# Mutations in a nanobody against a DUF2019 domain-containing protein

The target was a DUF2019 domain-containing protein from Afipia carboxidovorans, modelled with this sequence: MNALQNMTVEELVQLFSEITAKQGDALRHYKIQQYKKLFAQMMGVANELKSRPGDQRRALMVLYEHPLPKVRLMAAHMTLALAYPAARAVIQNIVDKKEWPFAGDAGMTLDNLDSGFYKPT

The starting binder was a 123-residue nanobody: QVQLVESGGGLVQAGGSLRLSCTASGRIFSGYVMAWFRQAPGKERDRVSAIIWMGGDTWYHDSVKGRFTISRDNAKNTVYLQMNSLKPEDTAVYYCAAARGGGRYNAEEYDYWGQGTQVTVSS

Predicted complex (target, then binder):
């Protein structure tokens, strides 16, 4: 809450990468309750970035080249409304390279973008 | 290695409901996409719905949105398709399928298949 408001954009980006890396580990080990908590924490960081002048989620684009696919995937999710072609390309690359175990999630994201069910904001 | 077995098909009148089940033998990993396909006579297999095994995100073909619901029970290694407000055009063999590598719409992307269960909707 107040702690996020006191963090710099760079600190929030680093925290985002740490949370989403832990999400990947939780999914690999079937830790569903841990994953749910991490998802809520990730959304808290993304919402703080979004609330700052100019929508600072754009800063998450530095994570497009992160070595862990879950980090890249979630950074792309949060930036689809801001940088659609670049964010979509990140997601497509995970699908094309079949990056286990997140290629399915990436494909589902593309499916729901294509159908119009997922409308990034 | 995963083996998939469907059940729950049958004959139903238009407007009726059926619930399909797909039970897996063997381990389904968190990254698998589980899907229902259907194939009507003379048609190709079309993806009806899909679910991410662990995370639970879903997708529905436009022709079934609002009428069909996909779900899963991870403890029972089972995927369900609840089919409500059935129409004659829903008549098809329904297949359960699983993809390890991010399967989307194309049947060739799915690694494991069930034998199929017939659904017939009479007018």
């Amino acid at each position: 809450m107040n702690a996020l408001q006191n963090m710099t954009v760079e600190e929030l980006v680093q925290l985002f990468s740490e949370i989403t890396a832990k999400q990947g580990d939780a999914l690999r080990h079937y830790k569903i309750q841990q994953y749910k908590k991490l998802f809520a924490q990730m959304m808290g960081v993304a919402n703080e970035l979004k609330s700052r002048p100019g929508d600072q989620r754009r800063a998450l684009m530095v994570l497009y080249e992160h070595p862990l696919p879950k980090v890249r995937l979630m950074a792309a999710h949060m930036t689809l409304a801001l940088a659609y072609p670049a964010a979509r390309a990140v997601i497509q690359n995970i699908v094309d390279k079949k990056e286990w175990p997140f290629a399915g999630d990436a494909g589902m994201t593309l499916d729901n973008l294509d159908s119009g069910f997922y409308k990034p904001t | 290695q995963v083996q998939l077995v469907e059940s729950g098909g049958g004959l139903v009148q238009a407007g009726g409901s059926l619930r399909l089940s797909c039970t897996a033998s063997g381990r389904i990993f968190s990254g698998y996409v589980m899907a229902w396909f259907r194939q009507a006579p003379g048609k190709e297999r079309d993806r009806v719905s899909a679910i991410i095994w662990m995370g639970g995100d879903t997708w529905y073909h436009d022709s079934v949105k609002g009428r069909f619901t996909i779900s899963r029970d991870n403890a029972k290694n089972t995927v369900y398709l609840q089919m409500n407000s059935l129409k004659p055009e829903d008549t098809a063999v329904y297949y359960c399928a699983a993809a390890r590598g991010g399967g989307r719409y194309n049947a060739e992307e799915y690694d494991y298949w069930g034998q199929g269960t017939q659904v017939t909707v009479s007018s």

The site was largely helical. Binder CDR1 lay against target Leu27 and Trp100, while CDR2 reached from target Tyr30 to Met108 and Asn112. CDR3 and framework Arg47 met the acidic patch formed by target Asp111 and Asp114.

Numbering is sequential along each chain rather than by an antibody scheme, and all mutations were in the binder. Structures and binding effects alike were inferred by computation, not measured.

Step 1. Against the target, the Gly31Ser/Gly102Arg variant was predicted to perform far worse than the starting design. Both glycines had grazed the surface around target Gly104, and the variant could not be placed reliably. There may have been little room for side chains, though neither mutation was isolated.

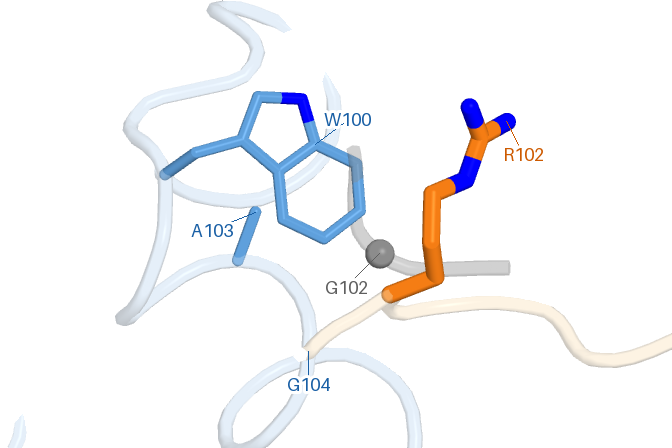
Gly102Arg beside target Trp100, Ala103 and Gly104, with the old residue gray, the new one orange and the target's blue. Dashes in these pictures mark polar contacts in a single prediction; some don't hold up in repeat predictions, and the text doesn't count them.

Step 2. Adding Gly55Pro and Tyr105Leu was expected to tighten binding. Binder position 55, previously without a steady contact, now rested against target Leu27 and Tyr35, while binder Leu105 gave up the tyrosine's hydrogen bonds to target Asp111. Nonpolar packing by the proline ring may have outweighed that loss, but the two effects were not separated. Both mutations entered the running best.

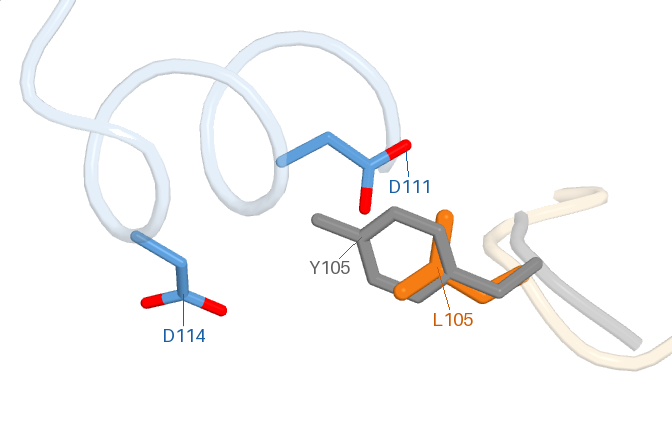
Tyr105Leu beside target Asp111 and Asp114.

Step 3. The computed outcome of Ile52Leu with Ala99Leu was about flat for binding. Binder Leu52 kept its contact with target Asp105 but not with Gly104 or Met108. Binder position 99 still had no steady partner, while its neighbour Arg100 gained packing against target Trp100. These changes may have cancelled, and the pair was not kept.

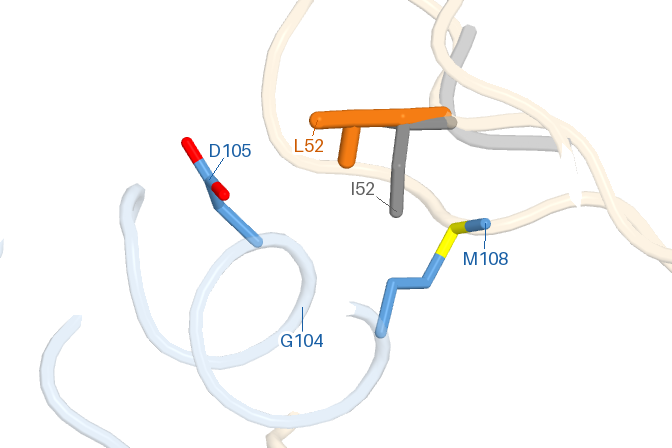
Ile52Leu beside target Gly104, Asp105 and Met108.

Step 4. With Gly31Leu and Ile52Arg in place, the binder was predicted to fall far short of the running best. No dependable complex emerged. Binder Gly31 had skimmed target Pro101, and binder Ile52 had covered target Gly104, Asp105 and Met108. Crowding at either position could have outweighed any attraction between the arginine and that aspartate.

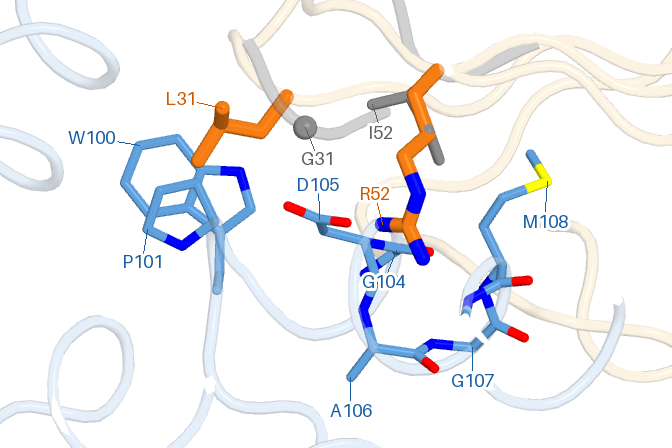
Ile52Arg and Gly31Leu laid onto the earlier pose, near target Pro101, Gly104, Asp105 and Met108.

Step 5. The Glu109Asp variant was modelled as roughly on par with the running best and was not kept. The shorter side chain lost its salt bridge to target Lys98, and binder Ile28 lost a backbone hydrogen bond to target Tyr30. Neither interaction appeared to contribute much.

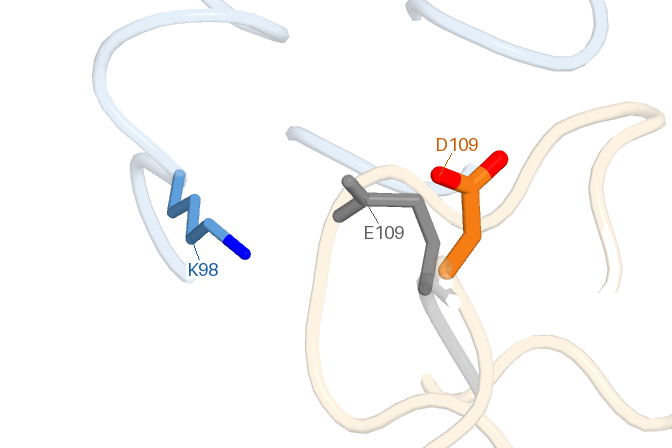
Glu109Asp beside target Lys98.

Step 6. Adding Arg100Thr and Arg104Leu was expected to weaken binding greatly. Binder Arg100 had only brushed target Trp100. Binder Arg104, however, had formed salt bridges with target Asp111 and Asp114, lain against Leu110 and hydrogen-bonded to the Gly107 backbone. Leucine could replace none of the polar interactions, a plausible reason why the variant found no clear binding position.

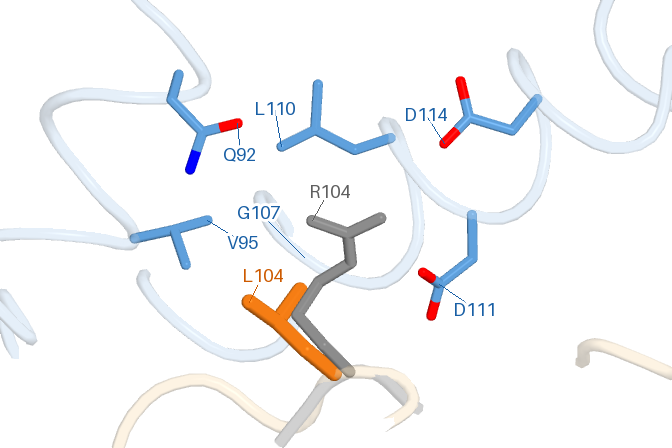
Arg104Leu laid onto the earlier pose, near target Gly107, Leu110, Asp111 and Asp114.

Step 7. The computed outcome of Arg104Ser alone was strongly negative for binding. Replacing this one arginine was enough to leave the binder's placement uncertain. Serine, though polar, presumably lacked the reach and charge to engage target Asp111 and Asp114.

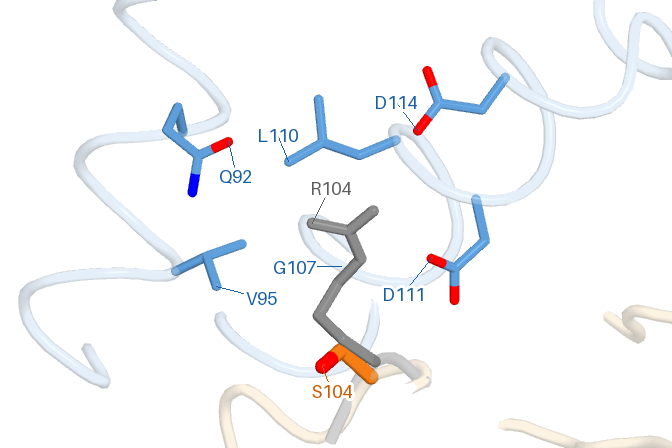
Arg104Ser laid onto the earlier pose, near target Leu110, Asp111 and Asp114.

Step 8. With Arg104Tyr in place, the binder was predicted to underperform the running best by a wide margin, again without a reliable complex. Tyrosine offered bulk and a hydrogen-bond donor, suggesting that these could not substitute for arginine's charge and shape at the target's acidic patch.

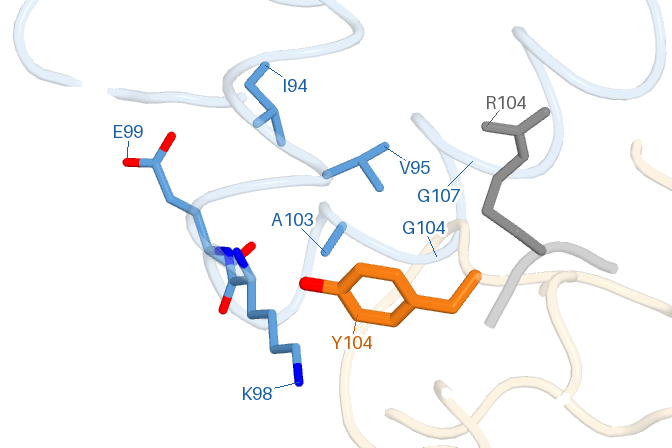
Arg104Tyr laid onto the earlier pose, near target Val95, Lys98, Ala103 and Gly107.

Step 9. The Thr58Ser/Arg104Glu variant was modelled as far worse than the running best, and its orientation was unresolved. Binder Thr58 had bonded to target Asn112 through its backbone, as serine could in principle. The likelier cause was the glutamate, whose charge would repel target Asp111 and Asp114.

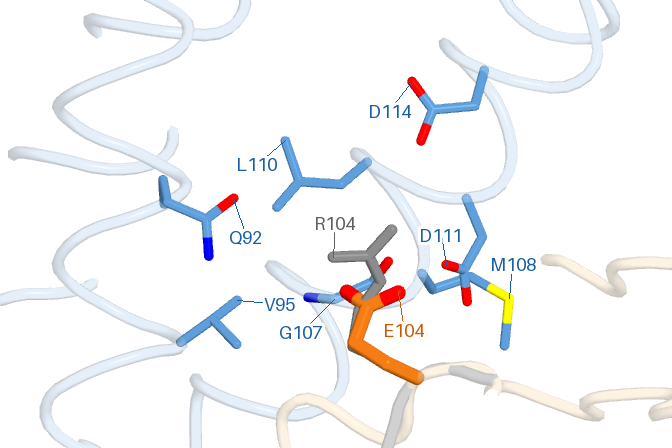
Arg104Glu laid onto the earlier pose, near target Leu110, Asp111 and Asp114.

Step 10. Adding Asp57Tyr and Asn106Arg was expected to make binding tighter. Binder Asp57 had sat near the like charge of target Asp105, whereas the tyrosine lay against target Met108. Binder position 106 had no steady contact before or after. Elsewhere, binder Met54 and Arg100 gained packing on target Leu27 and Trp100 respectively, while binder Ile28 and Ser30 lost backbone hydrogen bonds to target Tyr30. Trading repulsion for nonpolar contact may have helped, although neither mutation was tested alone. Both were carried forward.

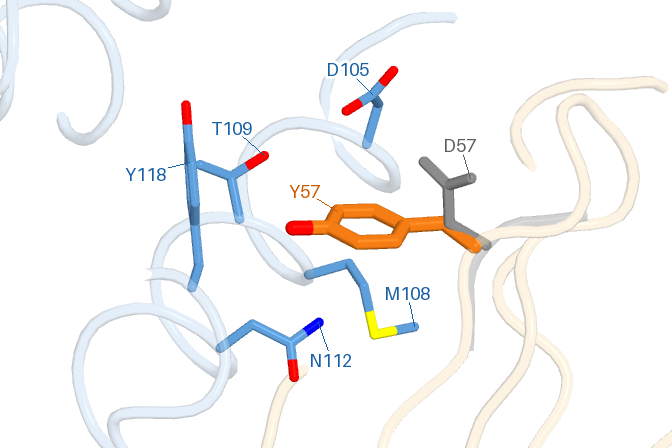
Asp57Tyr beside target Asp105, Met108 and Asn112.

Step 11. The computed effect of Gly31Leu with Gly101Ile was strongly negative, and no trustworthy arrangement was found. Binder Gly31 had lightly touched target Trp100 and Pro101, and binder Gly101 target Ala103 and Gly104. Branched side chains may have blocked this close approach or distorted the loops.

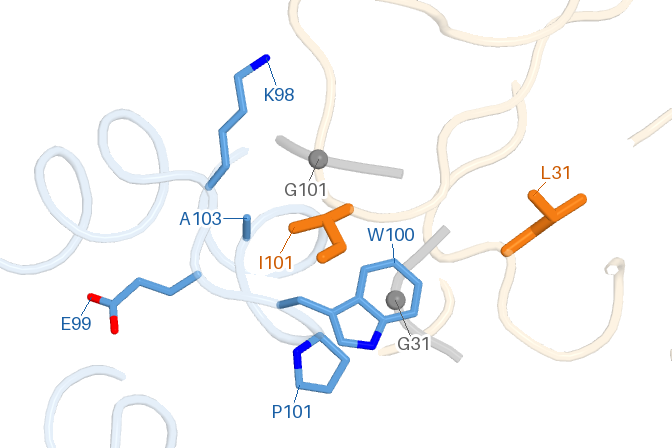
Gly101Ile and Gly31Leu laid onto the earlier pose, near target Trp100, Pro101 and Ala103.

Step 12. With Tyr57Asn and Gly102Asp in place, the binder was predicted to trail the running best badly and could not be positioned with confidence. Asparagine offered less surface for target Met108, while aspartate added charge where glycine had skirted the nonpolar target Val95 and Ala103. Either could have been responsible.

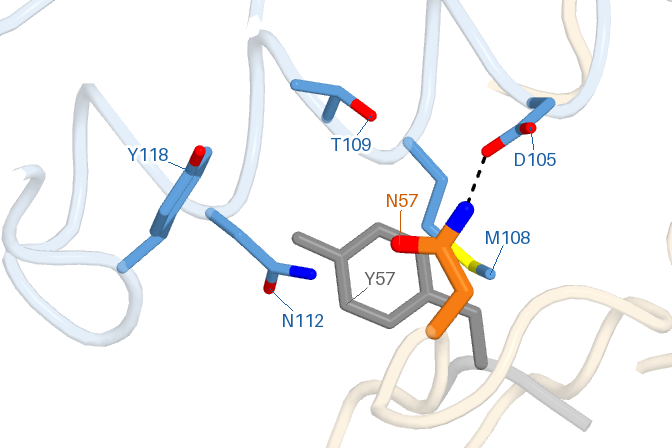
Tyr57Asn beside target Asp105, Met108 and Asn112.

Step 13. The Tyr57Phe/Arg104Asn variant was modelled as far worse than the running best, with no well-defined complex. Phenylalanine retained a ring suited to target Met108, so the more probable cause was that neutral asparagine could not form salt bridges with target Asp111 and Asp114.

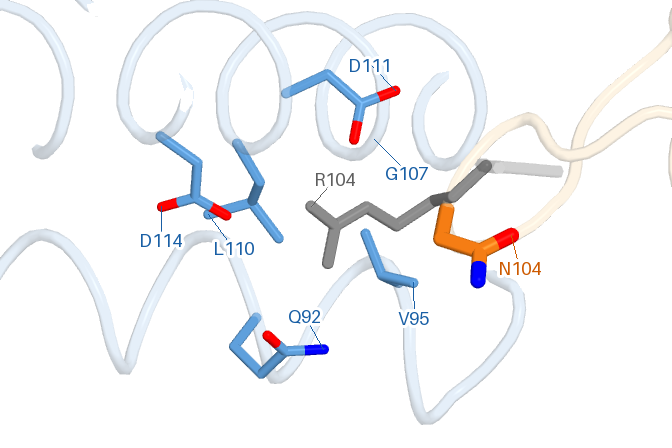
Arg104Asn beside target Gly107, Leu110, Asp111 and Asp114.

Step 14. Adding Arg100Tyr was expected to make little difference to binding. Tyrosine lay against target Trp100 as arginine had, suggesting that a flat surface mattered more than charge. Binder Pro55 gained contact with target Leu27, and binder Tyr57 a hydrogen bond to target Tyr35, but binder Met54 and Arg104 lost some packing. The mutation was not kept.

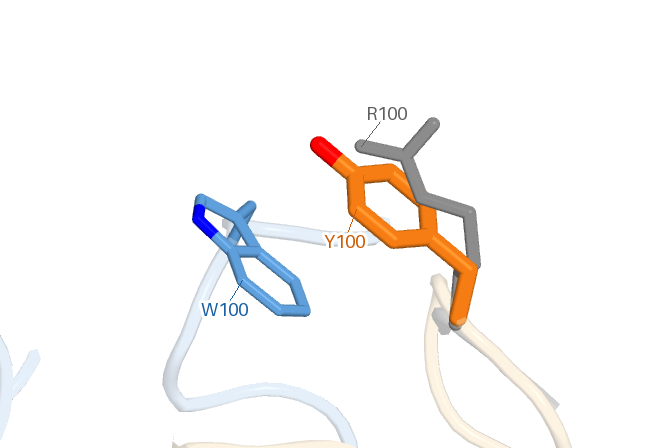
Arg100Tyr beside target Trp100.

Step 15. The computed outcome of Phe29Ser with Tyr57Met was essentially flat. Binder Ser29 still met target Trp100 but no longer Tyr30, and binder Met57 preserved the contact with target Met108. Neither aromatic ring seemed essential, and the running best was unchanged.

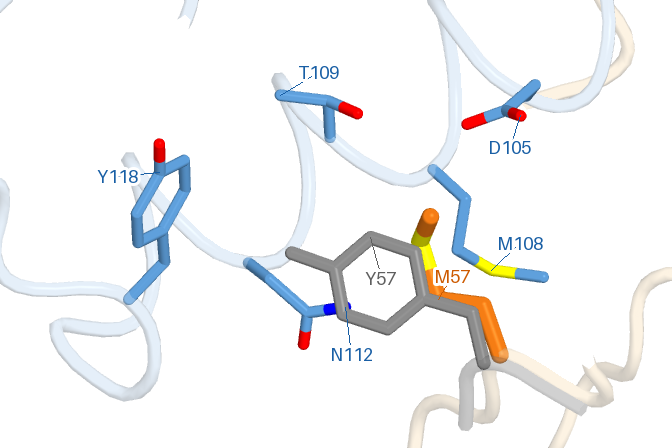
Tyr57Met beside target Asp105, Met108 and Asn112.

Step 16. With Ser30Asp and Leu105Ala in place, the binder was predicted to underperform the running best severely. Binder Asp30 stayed against target Tyr30 but lost the hydrogen bond to the target Leu27 backbone, perhaps because a carboxylate cannot donate one as a hydroxyl can. Binder position 105 remained marginal to target Asp111, and binder Arg104 regained a hydrogen bond to the target Gly107 backbone. The contacts pointed to position 30 without excluding a cost from the alanine.

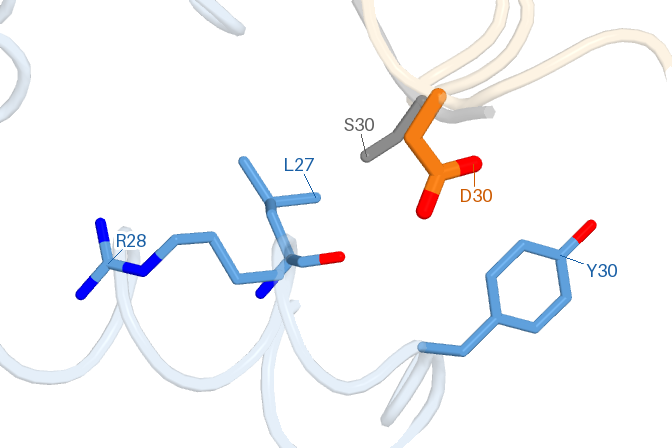
Ser30Asp beside target Leu27, Arg28 and Tyr30.

Step 17. The Ile52Leu variant was predicted to perform better than the running best and was kept. Leucine held target Gly104 and Asp105 but released Met108. Binder Ser30 and Tyr57 gained hydrogen bonds to target Tyr30 and Tyr35 respectively, while binder Met54 left target Leu27. The altered branching may have let the loops settle more favorably. The difference from step 3 could have reflected the absence of Ala99Leu or the mutations adopted since.

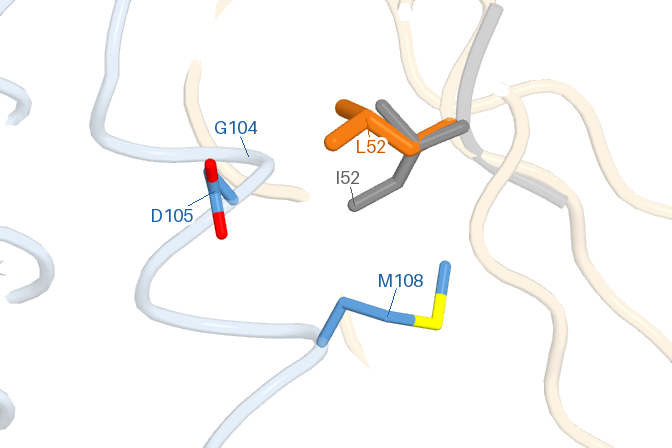
Ile52Leu beside target Gly104, Asp105 and Met108.

The best design overall carried Ile52Leu, Gly55Pro, Asp57Tyr, Tyr105Leu and Asn106Arg, and was predicted to bind far better than the start: QVQLVESGGGLVQAGGSLRLSCTASGRIFSGYVMAWFRQAPGKERDRVSAILWMPGYTWYHDSVKGRFTISRDNAKNTVYLQMNSLKPEDTAVYYCAAARGGGRLRAEEYDYWGQGTQVTVSS

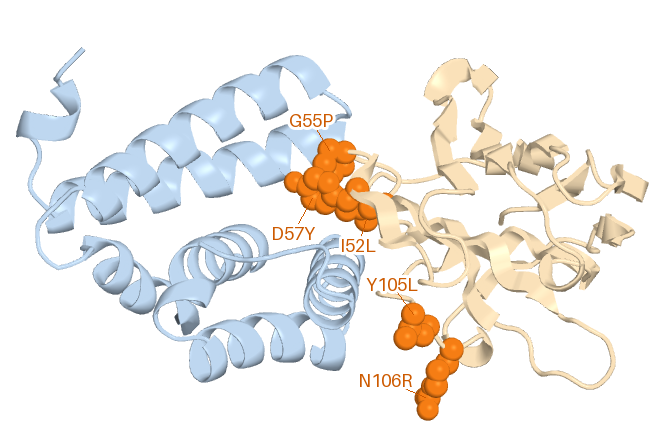
The final complex, with the target pale blue, the binder pale orange and side chains that differ from the start as orange spheres.

The predictions most clearly favored arginine at binder position 104, paired with target Asp111 and Asp114; every variant lacking it fared far worse. In CDR2 they favored uncharged packing residues: Leu52 against target Gly104 and Asp105 and, though each arrived with another mutation, Pro55 and Tyr57 near target Tyr35. Binder position 100 accepted arginine or tyrosine against target Trp100. Binder Tyr32, Val33, Arg47, Met54 and Trp59 also formed the interface but were never varied.

On the less direct evidence of paired mutations, the predictions favored keeping glycine at binder positions 31, 101 and 102 and a hydrogen-bonding serine at 30. They argued against bulk where these loops approached the target, and against acidic side chains facing its aspartates.